# Mutational analysis of a minibinder against RimI

The target was the ribosomal protein S18 acetylase RimI from Microbacteriaceae.

Target sequence: MPRPGLVIRTTREDDWRAMRELRLEMLRDTPIAFGDTLERALGYGETEWRIRARRGEANEQTLIVAIDGDRWVGTMGCYVPDLSTGPLLVGVYVSPDRRGEQAGVTRALLTEIERWAGERSDRLRLEVHEDNPRARRFYEKLGFAYTGHSRPYELEPGGLELEMEKRLR

Starting minibinder: MAETNDELLERILAEFRELQIDINDVMFEYDSGFDPSDSDGDALVIRVFGISPDDPVFRELADRLAERFGFDLHLDDGPRFRRRR

Modelled complex:
């Protein structure tokens, strides 16, 4: 259950500054999890950030944000890379001081993602790097289970992305 | 003067507009490189939703992205365009 005053909504292009601030926080806090680096993201311009913020305005993808007062405290995204494999949860981040059951941020975001994904499939998937035990435990607590499938991390030799899924029916 | 990343992205967006592809059906992302010998280790990846790879508009887009920007088309895990490093 979200706290009073917590807003969950899709992102918009004009959010690009707040998007940048939260994304830089994410990369500083969890550098291996997002396929990008803090150094590279610091070099992105306004066009790049506007493109990212527009994902929340799309029909075939979504990007949502949790806002407490005027502060962005969490985000999740989803899209469907292939109809046969179904919706893929991406870009999961909650600020450290808003984590846990009492804050309700994770559940509020995931509820909205599950609603979006459930309109499209009976499953929600994600991929997590095998060397990220904190994220793996986090997703297990949220009800995701390993499928047994993995693939090489496309641009990182020697690493595996592990597939997890959650049934939505 | 060298083209900035934003100038590159604006030129790519212009191709989508010219082909009347709704930019809200387009996803841009980067894959980070791991190879320490590669000073520009990012790959720009573009996904276009809602258009079959067999559609003439998709084929025209693929030709333009390859010819004008150097993208390669990959069809595994859904259609996506990758720009070589």
């Amino acid at each position: 259950m979200p706290r009073p005053g917590l807003v969950i909504r899709t992102t918009r292009e004009d959010d690009w500054r707040a998007m940048r601030e939260l994304r830089l926080e994410m990369l500083r806090d969890t550098p291996i999890a997002f396929g990008d680096t803090l150094e590279r993201a610091l070099g992105y311009g306004e066009t790049e950030w506007r493109i990212r913020a527009r994902r929340g305005e799309a029909n075939e993808q979504t990007l949502i944000v949790a806002i407490d007062g005027d502060r962005w405290v969490g985000t999740m995204g989803c899209y469907v890379p292939d109809l046969s494999t179904g919706p893929l949860l991406v870009g999961v981040y909650v600020s450290p001081d808003r984590r846990g059951e009492q804050a309700g941020v994770t559940r509020a975001l995931l509820t909205e993602i599950e609603r979006w994904a459930g309109e499209r499939s009976d499953r929600l998937r994600l991929e997590v790097h095998e060397d990220n035990p904190r994220a793996r435990r986090f997703y297990e607590k949220l009800g995701f289970a390993y499928t047994g499938h993995s693939r090489p991390y496309e641009l990182e030799p020697g690493g595996l992305e592990l597939e997890m899924e959650k049934r939505l029916r | 003067m060298a083209e900035t990343n934003d100038e590159l992205l604006e030129r790519i967006l212009a191709e989508f507009r010219e082909l009347q592809i709704d930019i809200n059906d387009v996803m841009f992302e980067y894959d980070s490189g791991f190879d320490p010998s590669d000073s520009d280790g990012d790959a720009l990846v573009i996904r276009v939703f809602g258009i079959s790879p067999d559609d003439p508009v998709f084929r025209e887009l693929a030709d333009r992205l390859a010819e004008r920007f150097g993208f390669d088309l990959h069809l595994d895990d859904g259609p996506r365009f990758r720009r070589r490093r």

All structures and binding outcomes described here were computed, and none was measured.

(1) The model indicated that R80K left the strength of the interface about the same. Binder Arg80, in the fourth strand, had formed a salt bridge with target Glu154, whereas lysine found no lasting partner. The bridge from binder Asp42 to target Arg40 also disappeared, suggesting that neither pairing was essential. The starting design was retained.

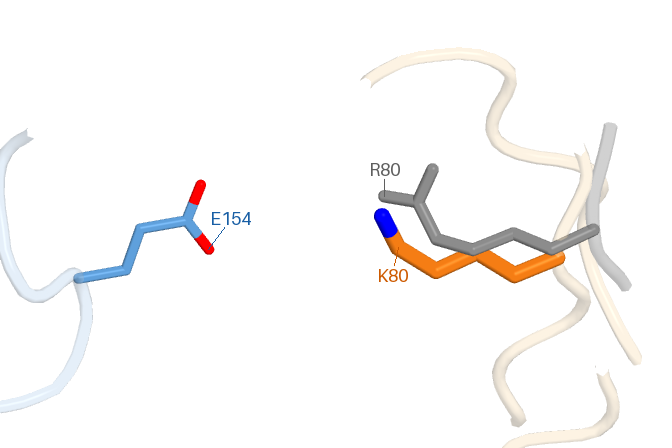
R80K beside target Glu154, with the old side chain in gray, the new one in orange and the target residue in blue. Dashes in these pictures mark polar contacts in a single prediction; only those that persist from model to model count as bonds in the text.

(2) V26L pushed predicted binding upward and became the best design so far. In the binder's first strand, valine and leucine both made a backbone hydrogen bond to target Gln61. The pose shifted, however: binder Asn24 reached target Glu57, binder Asp25 hydrogen-bonded to the backbone of target Asn59 and Glu60, and binder Phe28 lost its backbone bond to target Arg55. The benefit may have come from this repositioning.

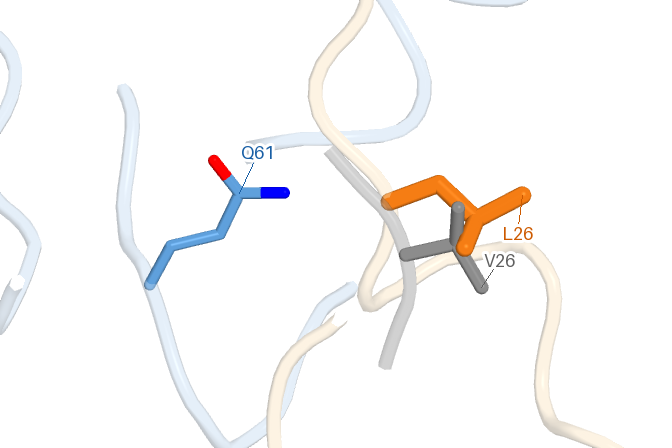
V26L beside target Gln61.

(3) The affinity of L9Y+L26M+E29D was estimated to be lower than that of the best design so far. In the binder's first helix, Leu9 had rested against target Thr47, Glu48 and Ile51. Tyrosine engaged only Glu48, hydrogen-bonding to it while binder Asn5 ceased to do so. Binder Met26 kept the backbone bond, and position 29 had no stable contact in either form. Poorer helix packing was a plausible cause, though no mutation was isolated.

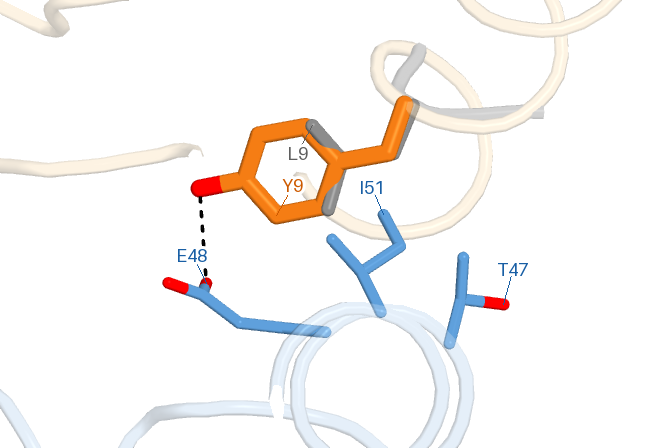
L9Y with target Thr47, Glu48 and Ile51.

(4) For E10H+L13F+N24D, predicted affinity was severely compromised. In the binder's first helix, His10 lost glutamate's hydrogen bond to target Thr47, Asp6 lost its bond to the backbone of target Glu46, and Phe13 preserved contact with target Ile51. Binder loop residue 24 gained a salt bridge to target Arg54 but gave up its packing against target Arg54, Glu57 and Ala58 and its backbone bond to Gln61. Either region could have been responsible.

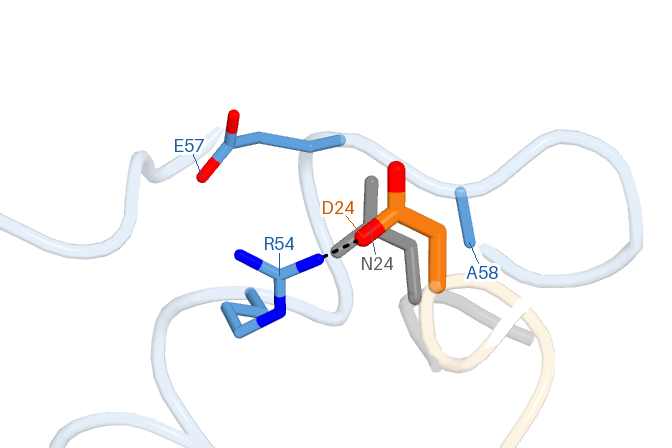
N24D with target Arg54, Glu57 and Ala58.

(5) According to the model, D25N+Y30S+F34P left the interface about as strong as before, and it was not carried forward. Binder Asn25 lost aspartate's bonds to the target backbone, and Pro34 only grazed target Pro157. Binder Tyr30 had lain against target Arg40, Tyr44 and Glu48, whereas the smaller serine hydrogen-bonded to target Asp36 and Tyr44, possibly offsetting the losses.

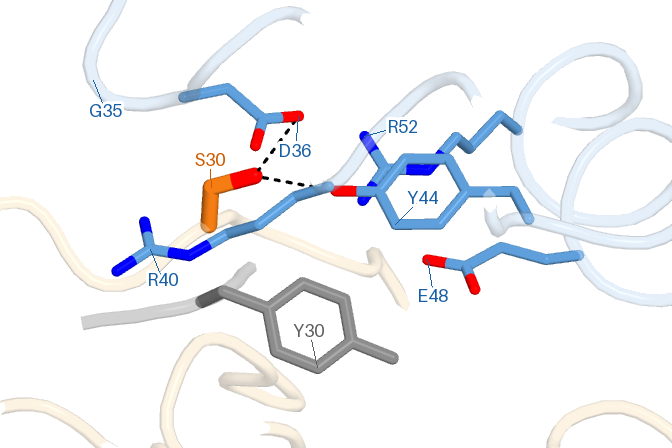
Y30S with target Asp36, Arg40, Tyr44 and Glu48.

(6) G41P left predicted binding essentially unmoved and was not kept. The binder's loop glycine had made no persistent contact, while proline, which restricts backbone motion, gained a backbone hydrogen bond with target Arg40 to no evident benefit.

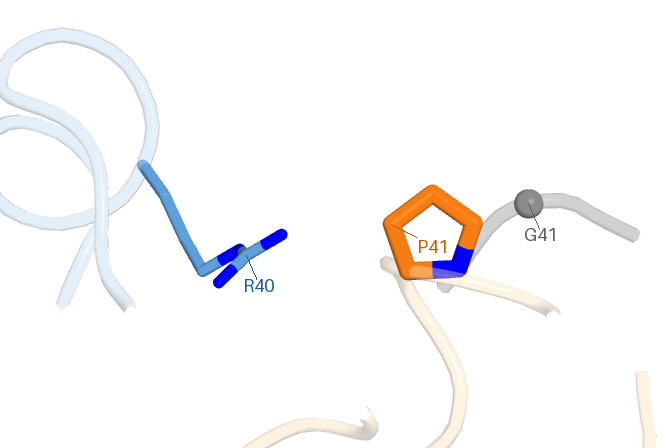
G41P near target Arg40, with the old binder superimposed on the new pose.

(7) The estimated affinity of M27L was close to that of the best design so far, so methionine stayed. At this first-strand position, methionine had contacted target Tyr79, and leucine contacted both Tyr79 and Arg55. Leucine appeared to be an adequate hydrophobic substitute.

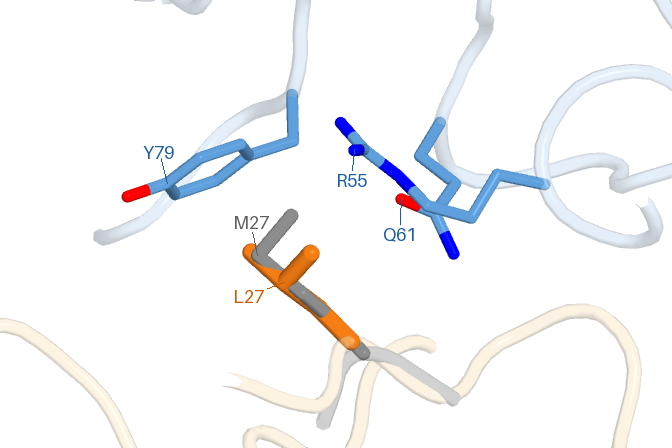
M27L with target Arg55, Gln61 and Tyr79.

(8) With D77K, predicted affinity was compromised. Binder Asp77, in a loop, had sat near the similarly charged target Asp82, but lysine ended up near target Arg151. Reversing the charge apparently exchanged one repulsion for another, although the contacts did not show why the second was worse.

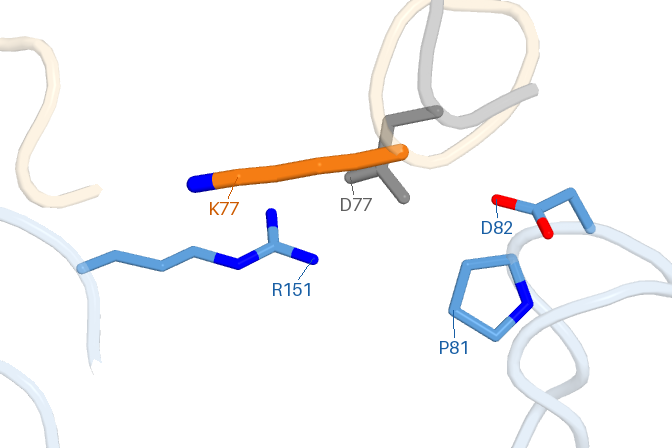
D77K with target Pro81, Asp82 and Arg151.

(9) The model suggested that D35S left the interface intact but no stronger, and it was set aside. The binder's loop aspartate had lacked a stable partner and serine merely brushed target Leu155, consistent with a peripheral position.

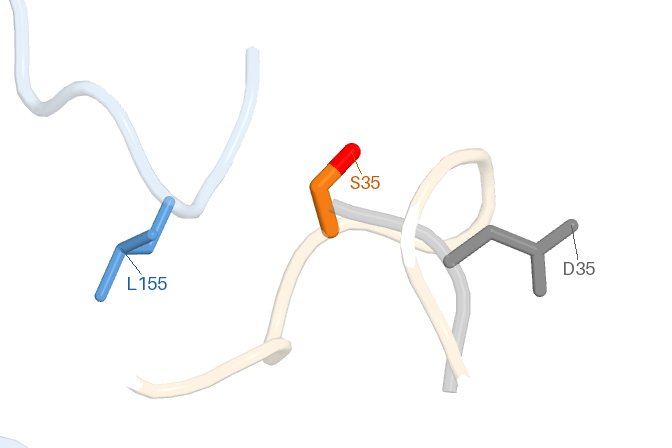
D35S near target Leu155, with the old binder superimposed on the new pose.

(10) G78V pushed predicted binding downward. This binder loop position kept its backbone hydrogen bond with target Pro81, and valine added packing there. Despite other new contacts, binder Asn24 lost its hold on target Ala58 and Gln61, and binder Phe49 parted from Gln61. Accommodating a branched side chain in place of glycine may have disturbed the fit elsewhere.

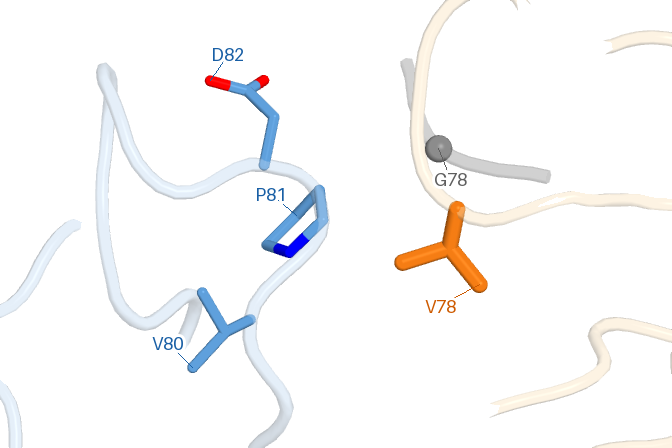
G78V with target Val80, Pro81 and Asp82.

(11) The affinity of F28L+S32A+S39P was estimated to be higher than that of the best design so far, and all three mutations were carried forward. In the binder's first strand, Phe28 had contacted target Ile51, whereas leucine fitted against both Ile51 and Glu48. Binder loop residue 32 remained marginal, and residue 39 still had no stable contact. Leucine may have suited the target helix better, or proline may have stiffened its loop, but their contributions were not separated.

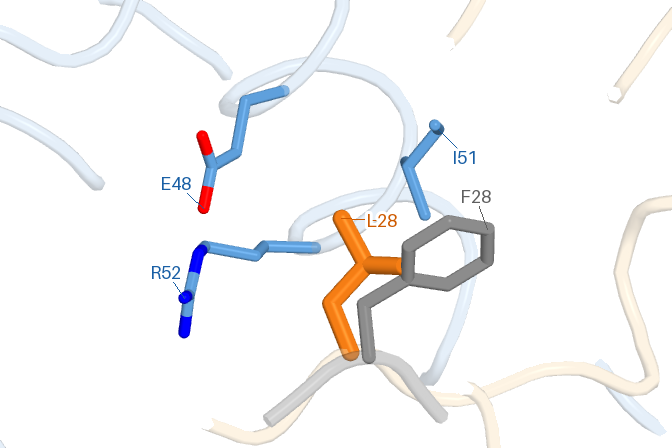
F28L with target Glu48, Ile51 and Arg52.

(12) For I23K+F49I+D77N, predicted affinity was essentially unaltered, and these loop mutations were not kept. Binder Lys23 still lay against target Arg54 despite their like charges, Ile49 preserved phenylalanine's contacts with target Glu60, Gln61 and Tyr79, and binder Asn77 made only glancing contacts. A salt bridge from binder Arg80 to target Glu154 may have balanced losses that included the backbone bond of binder Leu26.

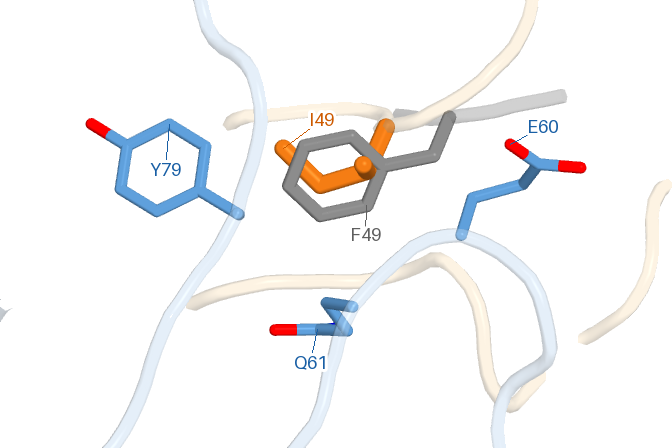
F49I with target Glu60, Gln61 and Tyr79.

(13) In the model, E10S+D42E+D77F weakened the interface. Binder Ser10 retained a hydrogen bond to target Thr47 but lacked glutamate's packing. Binder Glu42 lost the salt bridge to target Arg40, and the ring of binder Phe77 scarcely reached target Pro81 and Asp82. Reduced helix contact or an exposed hydrophobic group could have contributed, but neither was tested alone.

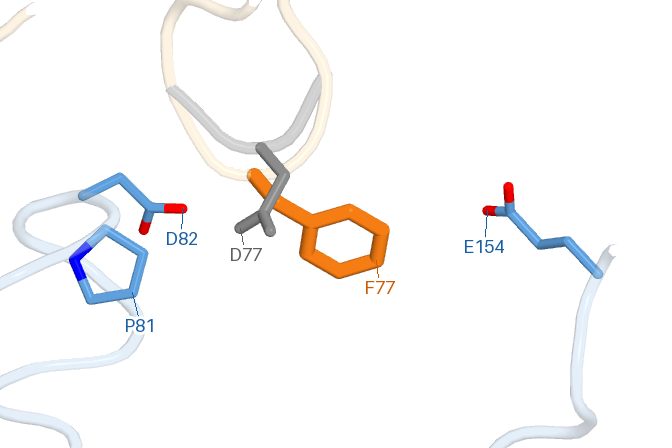
D77F with target Pro81, Asp82 and Glu154.

(14) D42P moved predicted binding in neither direction appreciably, and aspartate was retained. Proline in this binder loop gave up the salt bridge and nearly all contact with target Arg40, again suggesting that the pairing was dispensable.

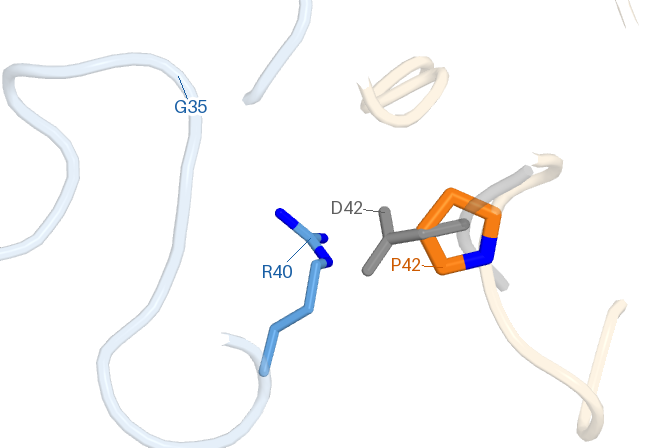
D42P with target Gly35 and Arg40.

(15) The estimated affinity of M27V was lower than that of the best design so far. Valine still contacted target Arg55 but no longer reached target Tyr79, which also lost contact with binder Arg47. Because leucine had been tolerated, valine was probably too short to serve this site.

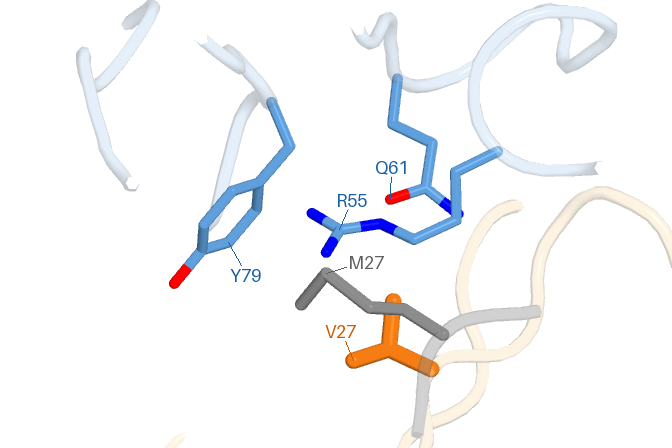
M27V with target Arg55, Gln61 and Tyr79.

The best design overall came from trial 11 and carried V26L+F28L+S32A+S39P. It was predicted to bind better than the starting design, and its interface was modelled with confidence.

Final minibinder: MAETNDELLERILAEFRELQIDINDLMLEYDAGFDPSDPDGDALVIRVFGISPDDPVFRELADRLAERFGFDLHLDDGPRFRRRR

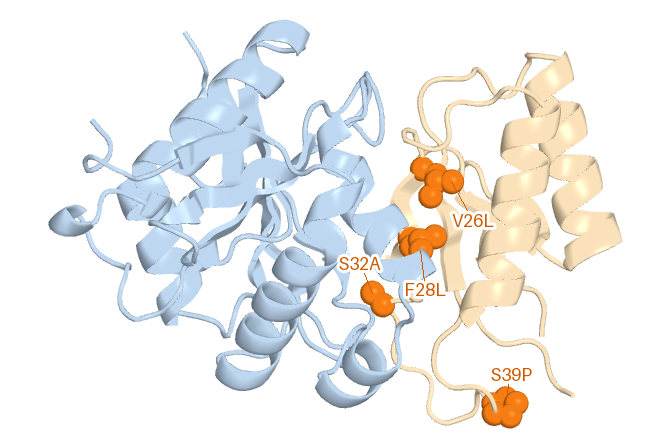
The final complex, with the target in pale blue, the binder in pale orange and side chains that differ from the start as orange spheres.

Overall, the predictions favored a binder whose first helix and first strand covered target Thr47, Glu48 and Ile51. Leucines at binder positions 9, 13 and 28 supplied the packing, while Asp6 and Glu10 supplied hydrogen bonds, although the mutations in this patch were only tested in combination. Along the target stretch from Arg54 to Gln61, the favored binder had Asn24 and Leu26. Target Tyr79 appeared to call for a hydrophobic side chain with enough reach at binder position 27, methionine or leucine, supported by phenylalanine or isoleucine at 49. Salt bridges to target Arg40 and Glu154 seemed optional. The predictions disfavored valine at binder positions 27 and 78, lysine at 77, and combinations that replaced Leu9 or Glu10, above all the one that also changed Leu13 and Asn24.